# Shaping a minibinder against an EthD domain

The target is an EthD domain-containing protein from Hypocreales.

Target sequence: MATVMVLYPKTTGGLSFDMRYYVSNHMPLVVKIWGPLGLESWEVLSFDNNPDPRYYACSIFKFADTAQAEQSLAVPEASTLFEDVPNFTNITPTVILGKVTGSWSKA

Starting binder: NKKKKQEKLQKKAVKAVRRLLNLPMFSDFEFQAGFAKLVKVLHDGGKGAEEALKEILAKLSPEEAEVMIEVYKELIQ

In silico complex, binder last:
């Protein structure tokens, strides 16, 4: 199992982030492109009421394994996802991939 | 053959991602957006690939640029 995290750091200046577009417009596009490649779930976190000054928002994408996450980052259609970012934010995100080395879930 | 070339490109693009994930430059959004654009350009026939590569290289250190040039040569084989 692997996780792709997209982090939107707080920067100086006039930040804008359209959370409704991100959840309602961007995420369906992510599912359309990455769903066939092994995306299992997405979650979006808002930090509006969080005193942490480092991040405005993040998204967590879970994939079945590292190979599917790598493939998802390498497909030509991924350019569509990156090109959509200015439609909801002027924040430059950081995108990181992690291999899951331990987990627990209540089933 | 066009489908076969695109499948070969995708295998190389996955290998490129696997190699690049271990480097700090990969977490940078401008790098990832540029890399995705390069893959898209190559997928669509390759016109403009050198310009897409130059945009990526413009923000890289000399050491990072050497890695990216090696990746590019692999992608266009």
């Amino acid at each position: 199992m692997a996780t792709v995290m997209v982090l939107y750091p707080k920067t100086t200046g006039g930040l804008s982030f359209d959370m409704r577009y991100y959840v309602s417009n961007h995420m369906p596009l992510v599912v359309k492109i990455w769903g066939p490649l092994g995306l299992e779930s997405w979650e979006v976190l808002s930090f509006d009421n969080n005193p942490d000054p480092r991040y405005y928002a993040c998204s967590i994408f879970k994939f079945a394994d590292t190979a599917q996450a790598e493939q998802s980052l390498a497909v030509p259609e991924a350019s569509t996802l990156f090109e959509d970012v200015p439609n909801f934010t002027n924040i430059t995100p950081t995108v990181i991939l992690g291999k899951v080395t331990g987990s627990w879930s209540k089933a | 053959n066009k489908k076969k070339k695109q499948e070969k490109l995708q295998k190389k693009a996955v290998k490129a991602v696997r190699r690049l994930l271990n480097l700090p430059m990969f977490s940078d959004f401008e790098f990832q957006a540029g890399f995705a654009k390069l893959v898209k350009v190559l997928h669509d026939g390759g016109k403009g690939a050198e310009e897409a590569l130059k945009e990526i290289l413009a923000k890289l250190s000399p050491e990072e640029a050497e890695v990216m040039i090696e990746v590019y040569k692999e992608l266009i084989q």

Every structure and binding outcome here is a computed prediction, not a measurement.

## Helix 2 and the target's F82

Do the binder mutations F29I and A36R make the association less stable?

Prediction: Yes, far less stable. Both sit in the binder's helix 2, where F29 rests against target F82, V85, T92 and P93, and A36 against A78, S79 and F82. The variant has no reliable bound arrangement. Arginine may be too large for alanine's place, but neither mutation can be singled out.

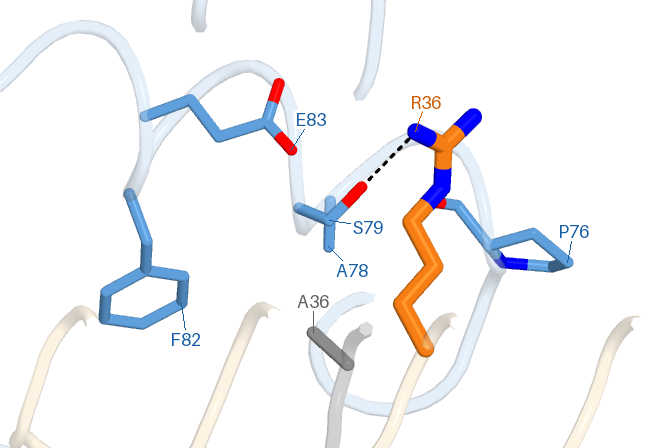
Binder A36R near target A78, S79 and F82, with the old side chain gray, the new one orange and target residues blue. Dashes in these pictures mark polar contacts in a single prediction; the discussion ignores those that don't recur across predictions.

Do D28S and Q32L hurt or help binding?

Prediction: They help greatly. Loop position 28 makes no lasting target contact either way. In helix 2, Q32 touches target F82 and V95 and hydrogen-bonds to V95's backbone, while leucine keeps only the packing against V95. A nonpolar side chain plausibly suits this greasy patch, although removing D28's charge could also contribute. This variant becomes the working design.

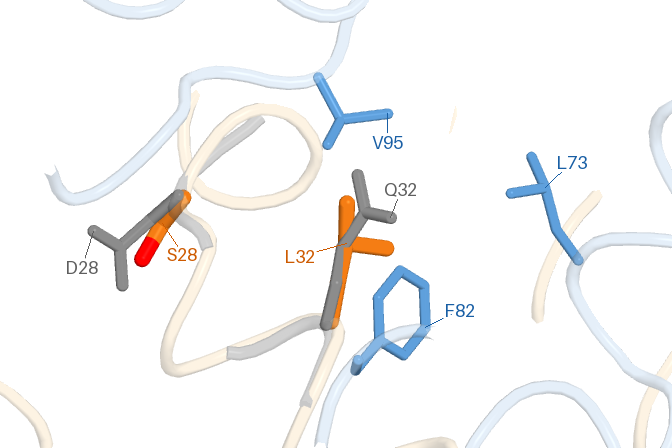
Binder Q32L and D28S, with target L73, F82 and V95.

## Around the target's P76

Would K40P hurt how this binder sticks?

Prediction: Yes, badly. Proline touches target P76 as lysine does, and binder L32 gains F82, but binder Q10 loses P76. Lacking a backbone NH, proline probably distorts helix 2.

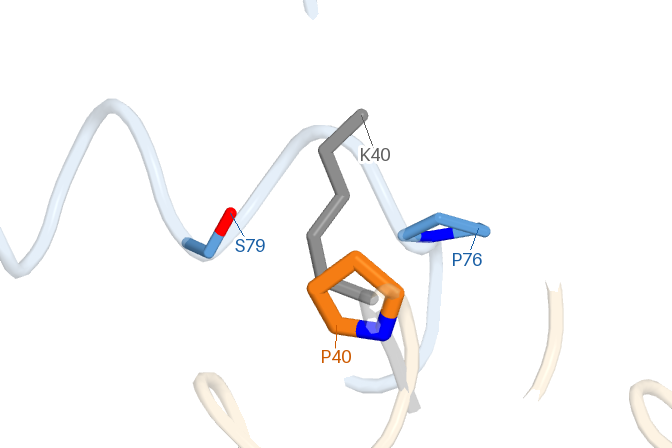
Binder K40P beside target P76 and S79.

Is Q10M something we would regret ordering, binding-wise?

Prediction: Probably; binding gets much worse. From helix 1, binder Q10 touches target P76 and hydrogen-bonds to the backbone of A74. Methionine lies against V75 and P76 but loses that bond, suggesting that extra packing cannot replace the polar link.

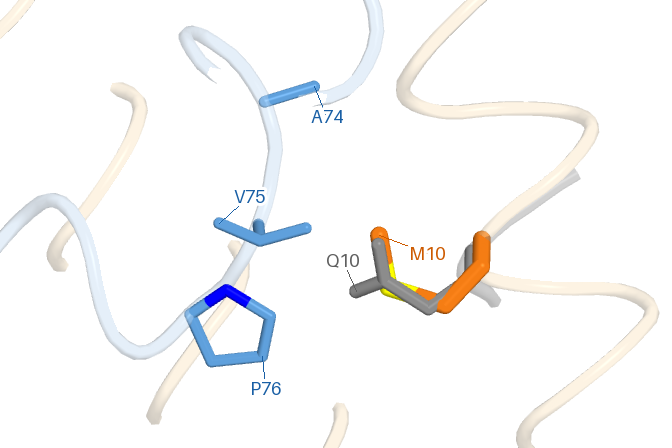
Binder Q10M with target A74, V75 and P76.

## The binder's loop and helix 2

Do S27L and A33M make the association less stable?

Prediction: Yes, it weakens. Binder S27, in the loop, only grazes target P93, T94 and V95 here, and leucine finds no consistent contact. In helix 2, methionine meets target F82 as alanine does. Binder L21 also loses target E70, and F26 loses L73, so the added bulk may shift the binder.

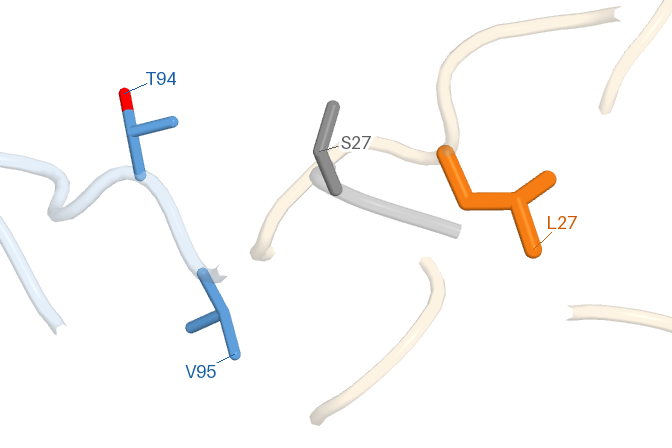
Binder S27L near target T94 and V95.

Do S27H and H43L hurt or help binding?

Prediction: They hurt considerably. H27 forms a backbone hydrogen bond with target V95 and touches I96, while L43 in helix 2 retains histidine's contact with P76. However, binder Q10 loses P76, and V17 and F26 lose L73. Those losses may outweigh the local gains.

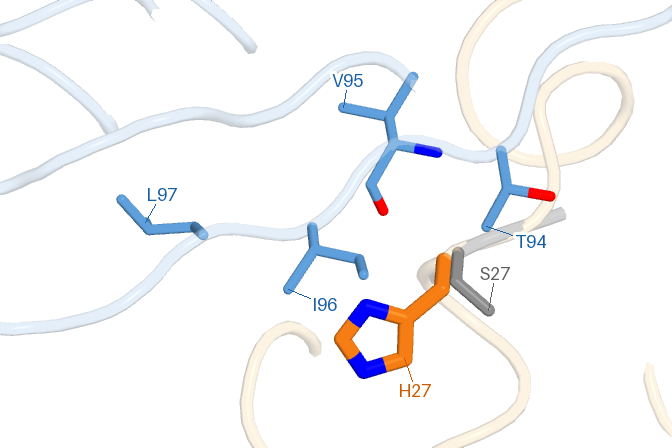
Binder S27H alongside target T94, V95, I96 and L97.

Would L32G and A36E hurt how the binder sticks?

Prediction: Yes, severely. Glycine gives up leucine's packing on target V95 and merely brushes F82. E36 keeps alanine's contacts with S79 and F82 but brings a charge beside an aromatic ring. Binder L21 and F26 lose E70 and L73, respectively. Either mutation could be responsible.

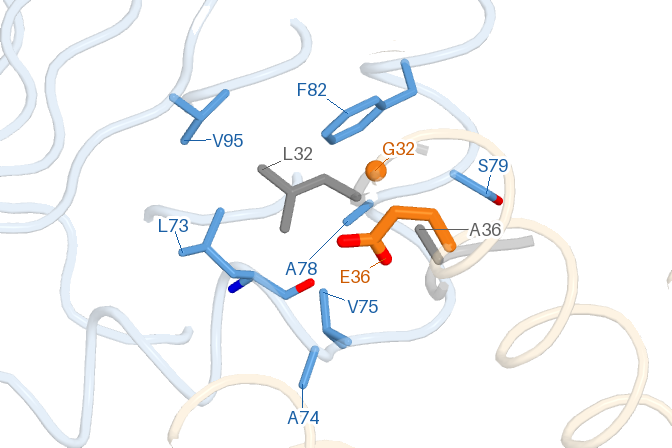
Binder A36E and L32G, with target A78, S79, F82 and V95.

## Helix 2 from position 29 to 37

Is F29G an order we would regret?

Prediction: No, it improves binding. The binder gives up phenylalanine's contacts with target F82, V85, T92 and P93, but G29 makes a backbone hydrogen bond with P93, and L32 now packs against F82. Removing the ring probably lets the backbones come closer. F29G joins the working design.

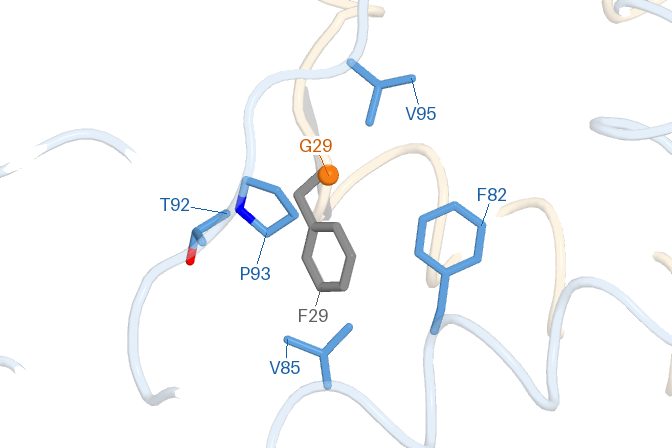
Binder F29G with target F82, V85, T92 and P93.

Do A33L and K37R make the association less stable?

Prediction: Yes, stability falls. Leucine keeps alanine's contact with target F82. K37 skims S79, and arginine only adds a faint contact with E83. Binder A36 loses target A78, hinting that helix 2 is displaced.

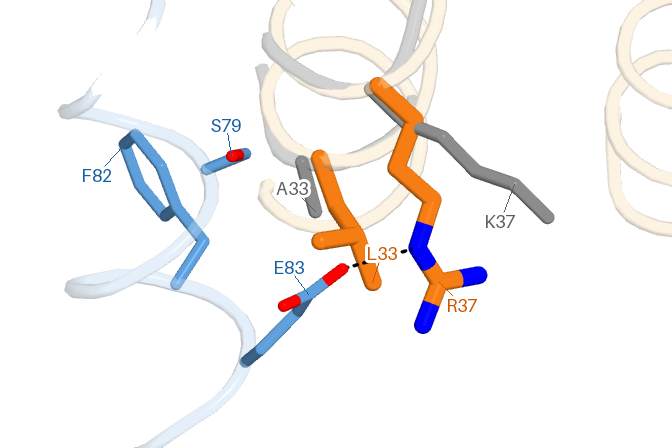
Binder A33L and K37R facing target S79, F82 and E83.

## Along the target's strand and helix

Does S27M hurt or help binding?

Prediction: It hurts a great deal. In the working design, binder S27 shares a backbone hydrogen bond with target V95, a strand residue. Methionine loses it and hardly reaches V95, although binder F26 gains T94 and I96. The larger side chain may change how the loop lies along the strand.

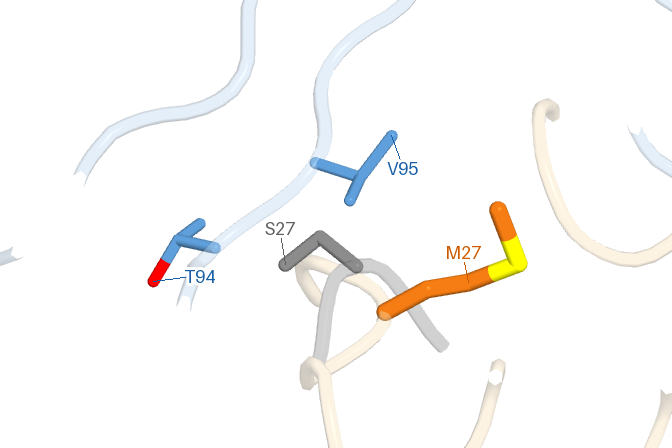
Binder S27M next to target T94 and V95.

Would A36S hurt how the binder sticks?

Prediction: No, likely no real effect. Serine keeps alanine's contacts with target A78 and S79 while losing F82, and seems small enough to fit against this target helix. The working design keeps alanine.

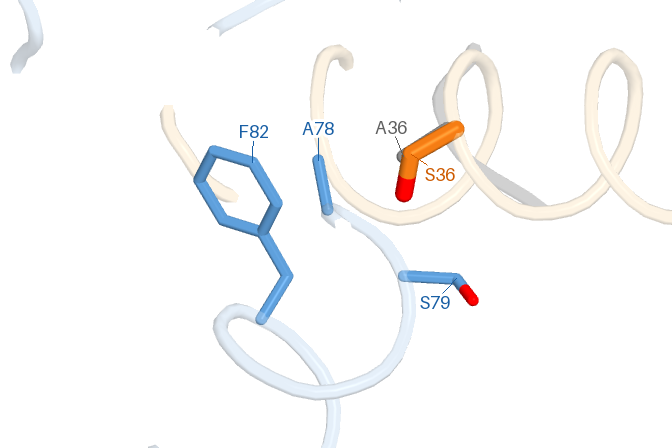
Binder A36S with target A78, S79 and F82.

Would we regret ordering G29P?

Prediction: Probably; binding becomes far worse. Binder G29 hydrogen-bonds to the backbone of target P93, whereas the proline variant cannot be placed reliably on the target. Proline has no NH to donate and restricts the backbone, and either could spoil this close approach.

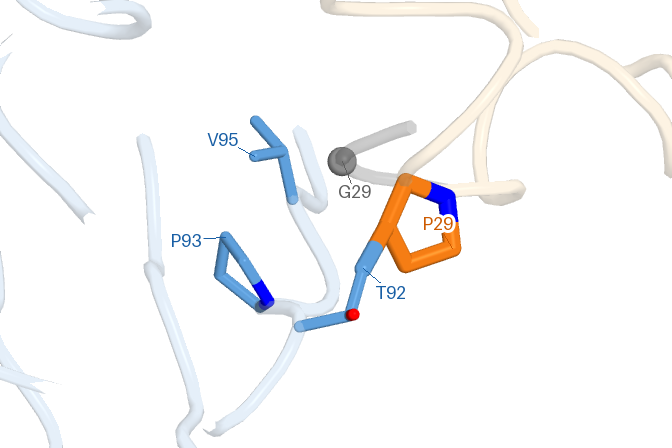
Binder G29P near target T92, P93 and V95.

Do S27H and L32A make the association less stable?

Prediction: Yes, it is less stable. H27 preserves the backbone bond to target V95, while A32 keeps F82 but no longer reaches V95. That lost packing is a plausible cause, though histidine may carry its own cost.

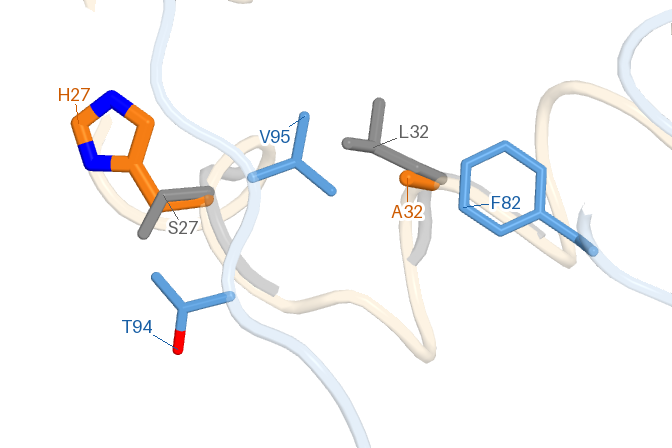
Binder S27H and L32A, with target F82, T94 and V95.

Does A33L on its own hurt or help binding?

Prediction: It hurts. Leucine still meets target F82, but binder A36, a helical turn away, loses A78 and F82. The bigger side chain likely props helix 2 away from the target, which could also explain the result with K37R.

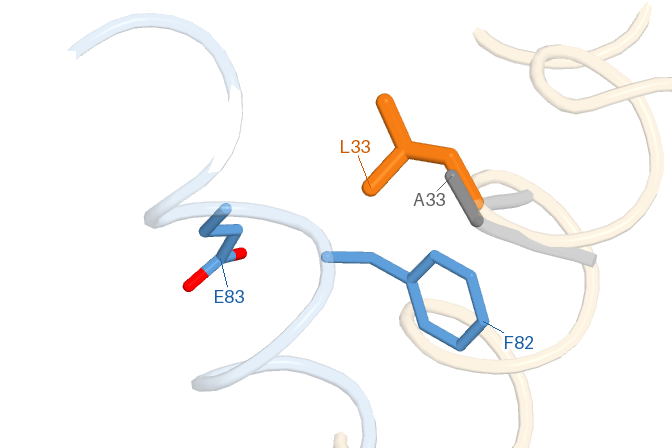
Binder A33L beside target F82 and E83.

## The flanks of the interface

Would L21V hurt how the binder sticks?

Prediction: No, it should make little difference. In helix 1, both leucine and valine lie against target L97, so a shorter nonpolar side chain appears sufficient. The working design keeps leucine.

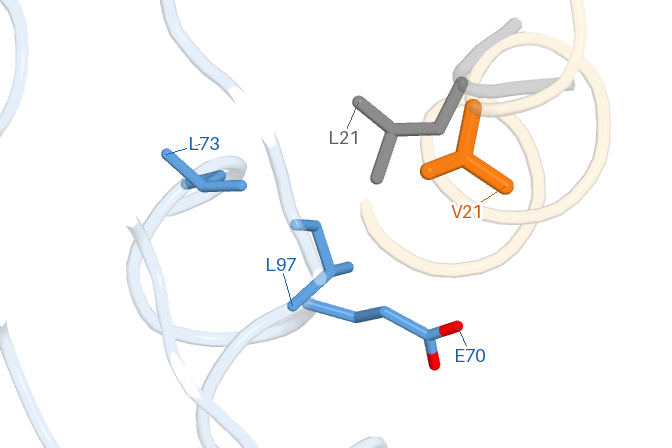
Binder L21V with target E70, L73 and L97.

Are S27M and H43S mutations we would regret ordering?

Prediction: Probably; binding is much worse. M27 again loses the backbone bond to target V95 and only skims P93, T94 and V95. S43 still touches P76, but binder A36 loses A78 and F82. S27M alone is predicted to be very costly, so the part played by H43S is unclear.

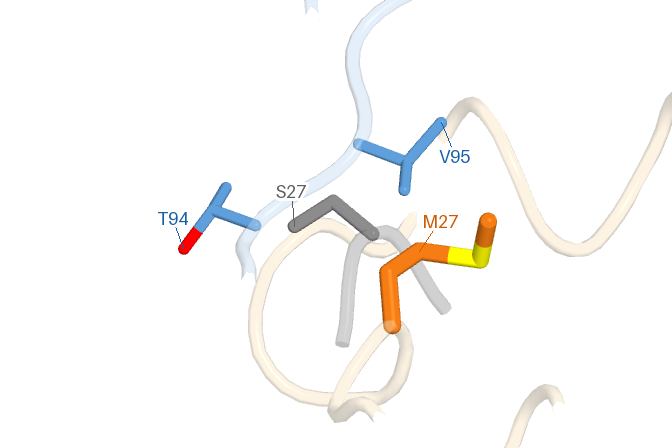
Binder S27M near target T94 and V95.

## What this target wants

The best design carries D28S, F29G and Q32L. It is predicted to bind far better than the starting binder, with a confidently modelled interface.

Final binder: NKKKKQEKLQKKAVKAVRRLLNLPMFSSGEFLAGFAKLVKVLHDGGKGAEEALKEILAKLSPEEAEVMIEVYKELIQ

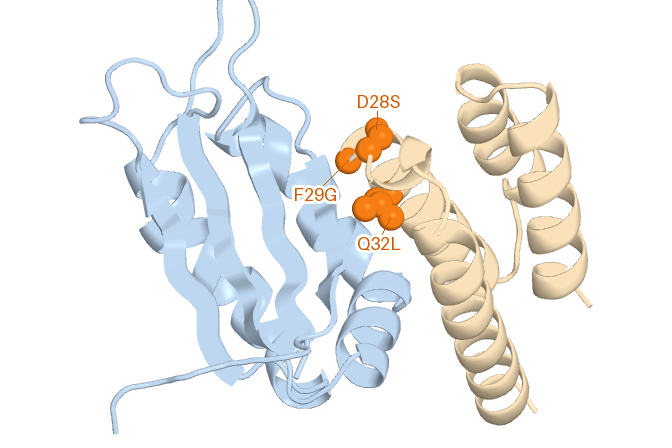
The final complex, with the target pale blue, the binder pale orange and side chains that differ from the start as orange spheres.

The predictions favor a binder whose backbone approaches the target closely, with S27 hydrogen-bonding to target V95 and G29 to P93. Every variant with a larger residue at 27 fares worse, though only methionine is tested alone.

In helix 2, they favor leucine at 32, which arrives together with S28 and spans target F82 and V95. Small residues suit the positions that follow: alanine at 33, and alanine or serine at 36. Binder V39, K40 and H43 cover target P76.

In helix 1, they favor Q10 for its hydrogen bond to target A74, and accept leucine or valine at 21 against L97. Binder V14 against target Q71, V17 against E70 and A74, and the R18 salt bridge to E70 complete the modelled interface, although none is tested by mutation.

The predictions argue against proline at 29 or 40, methionine at 10, and added bulk at 27 or 33. More tentatively, since the evidence comes from paired mutations, they discourage shrinking L32 or placing a large charged residue at 36.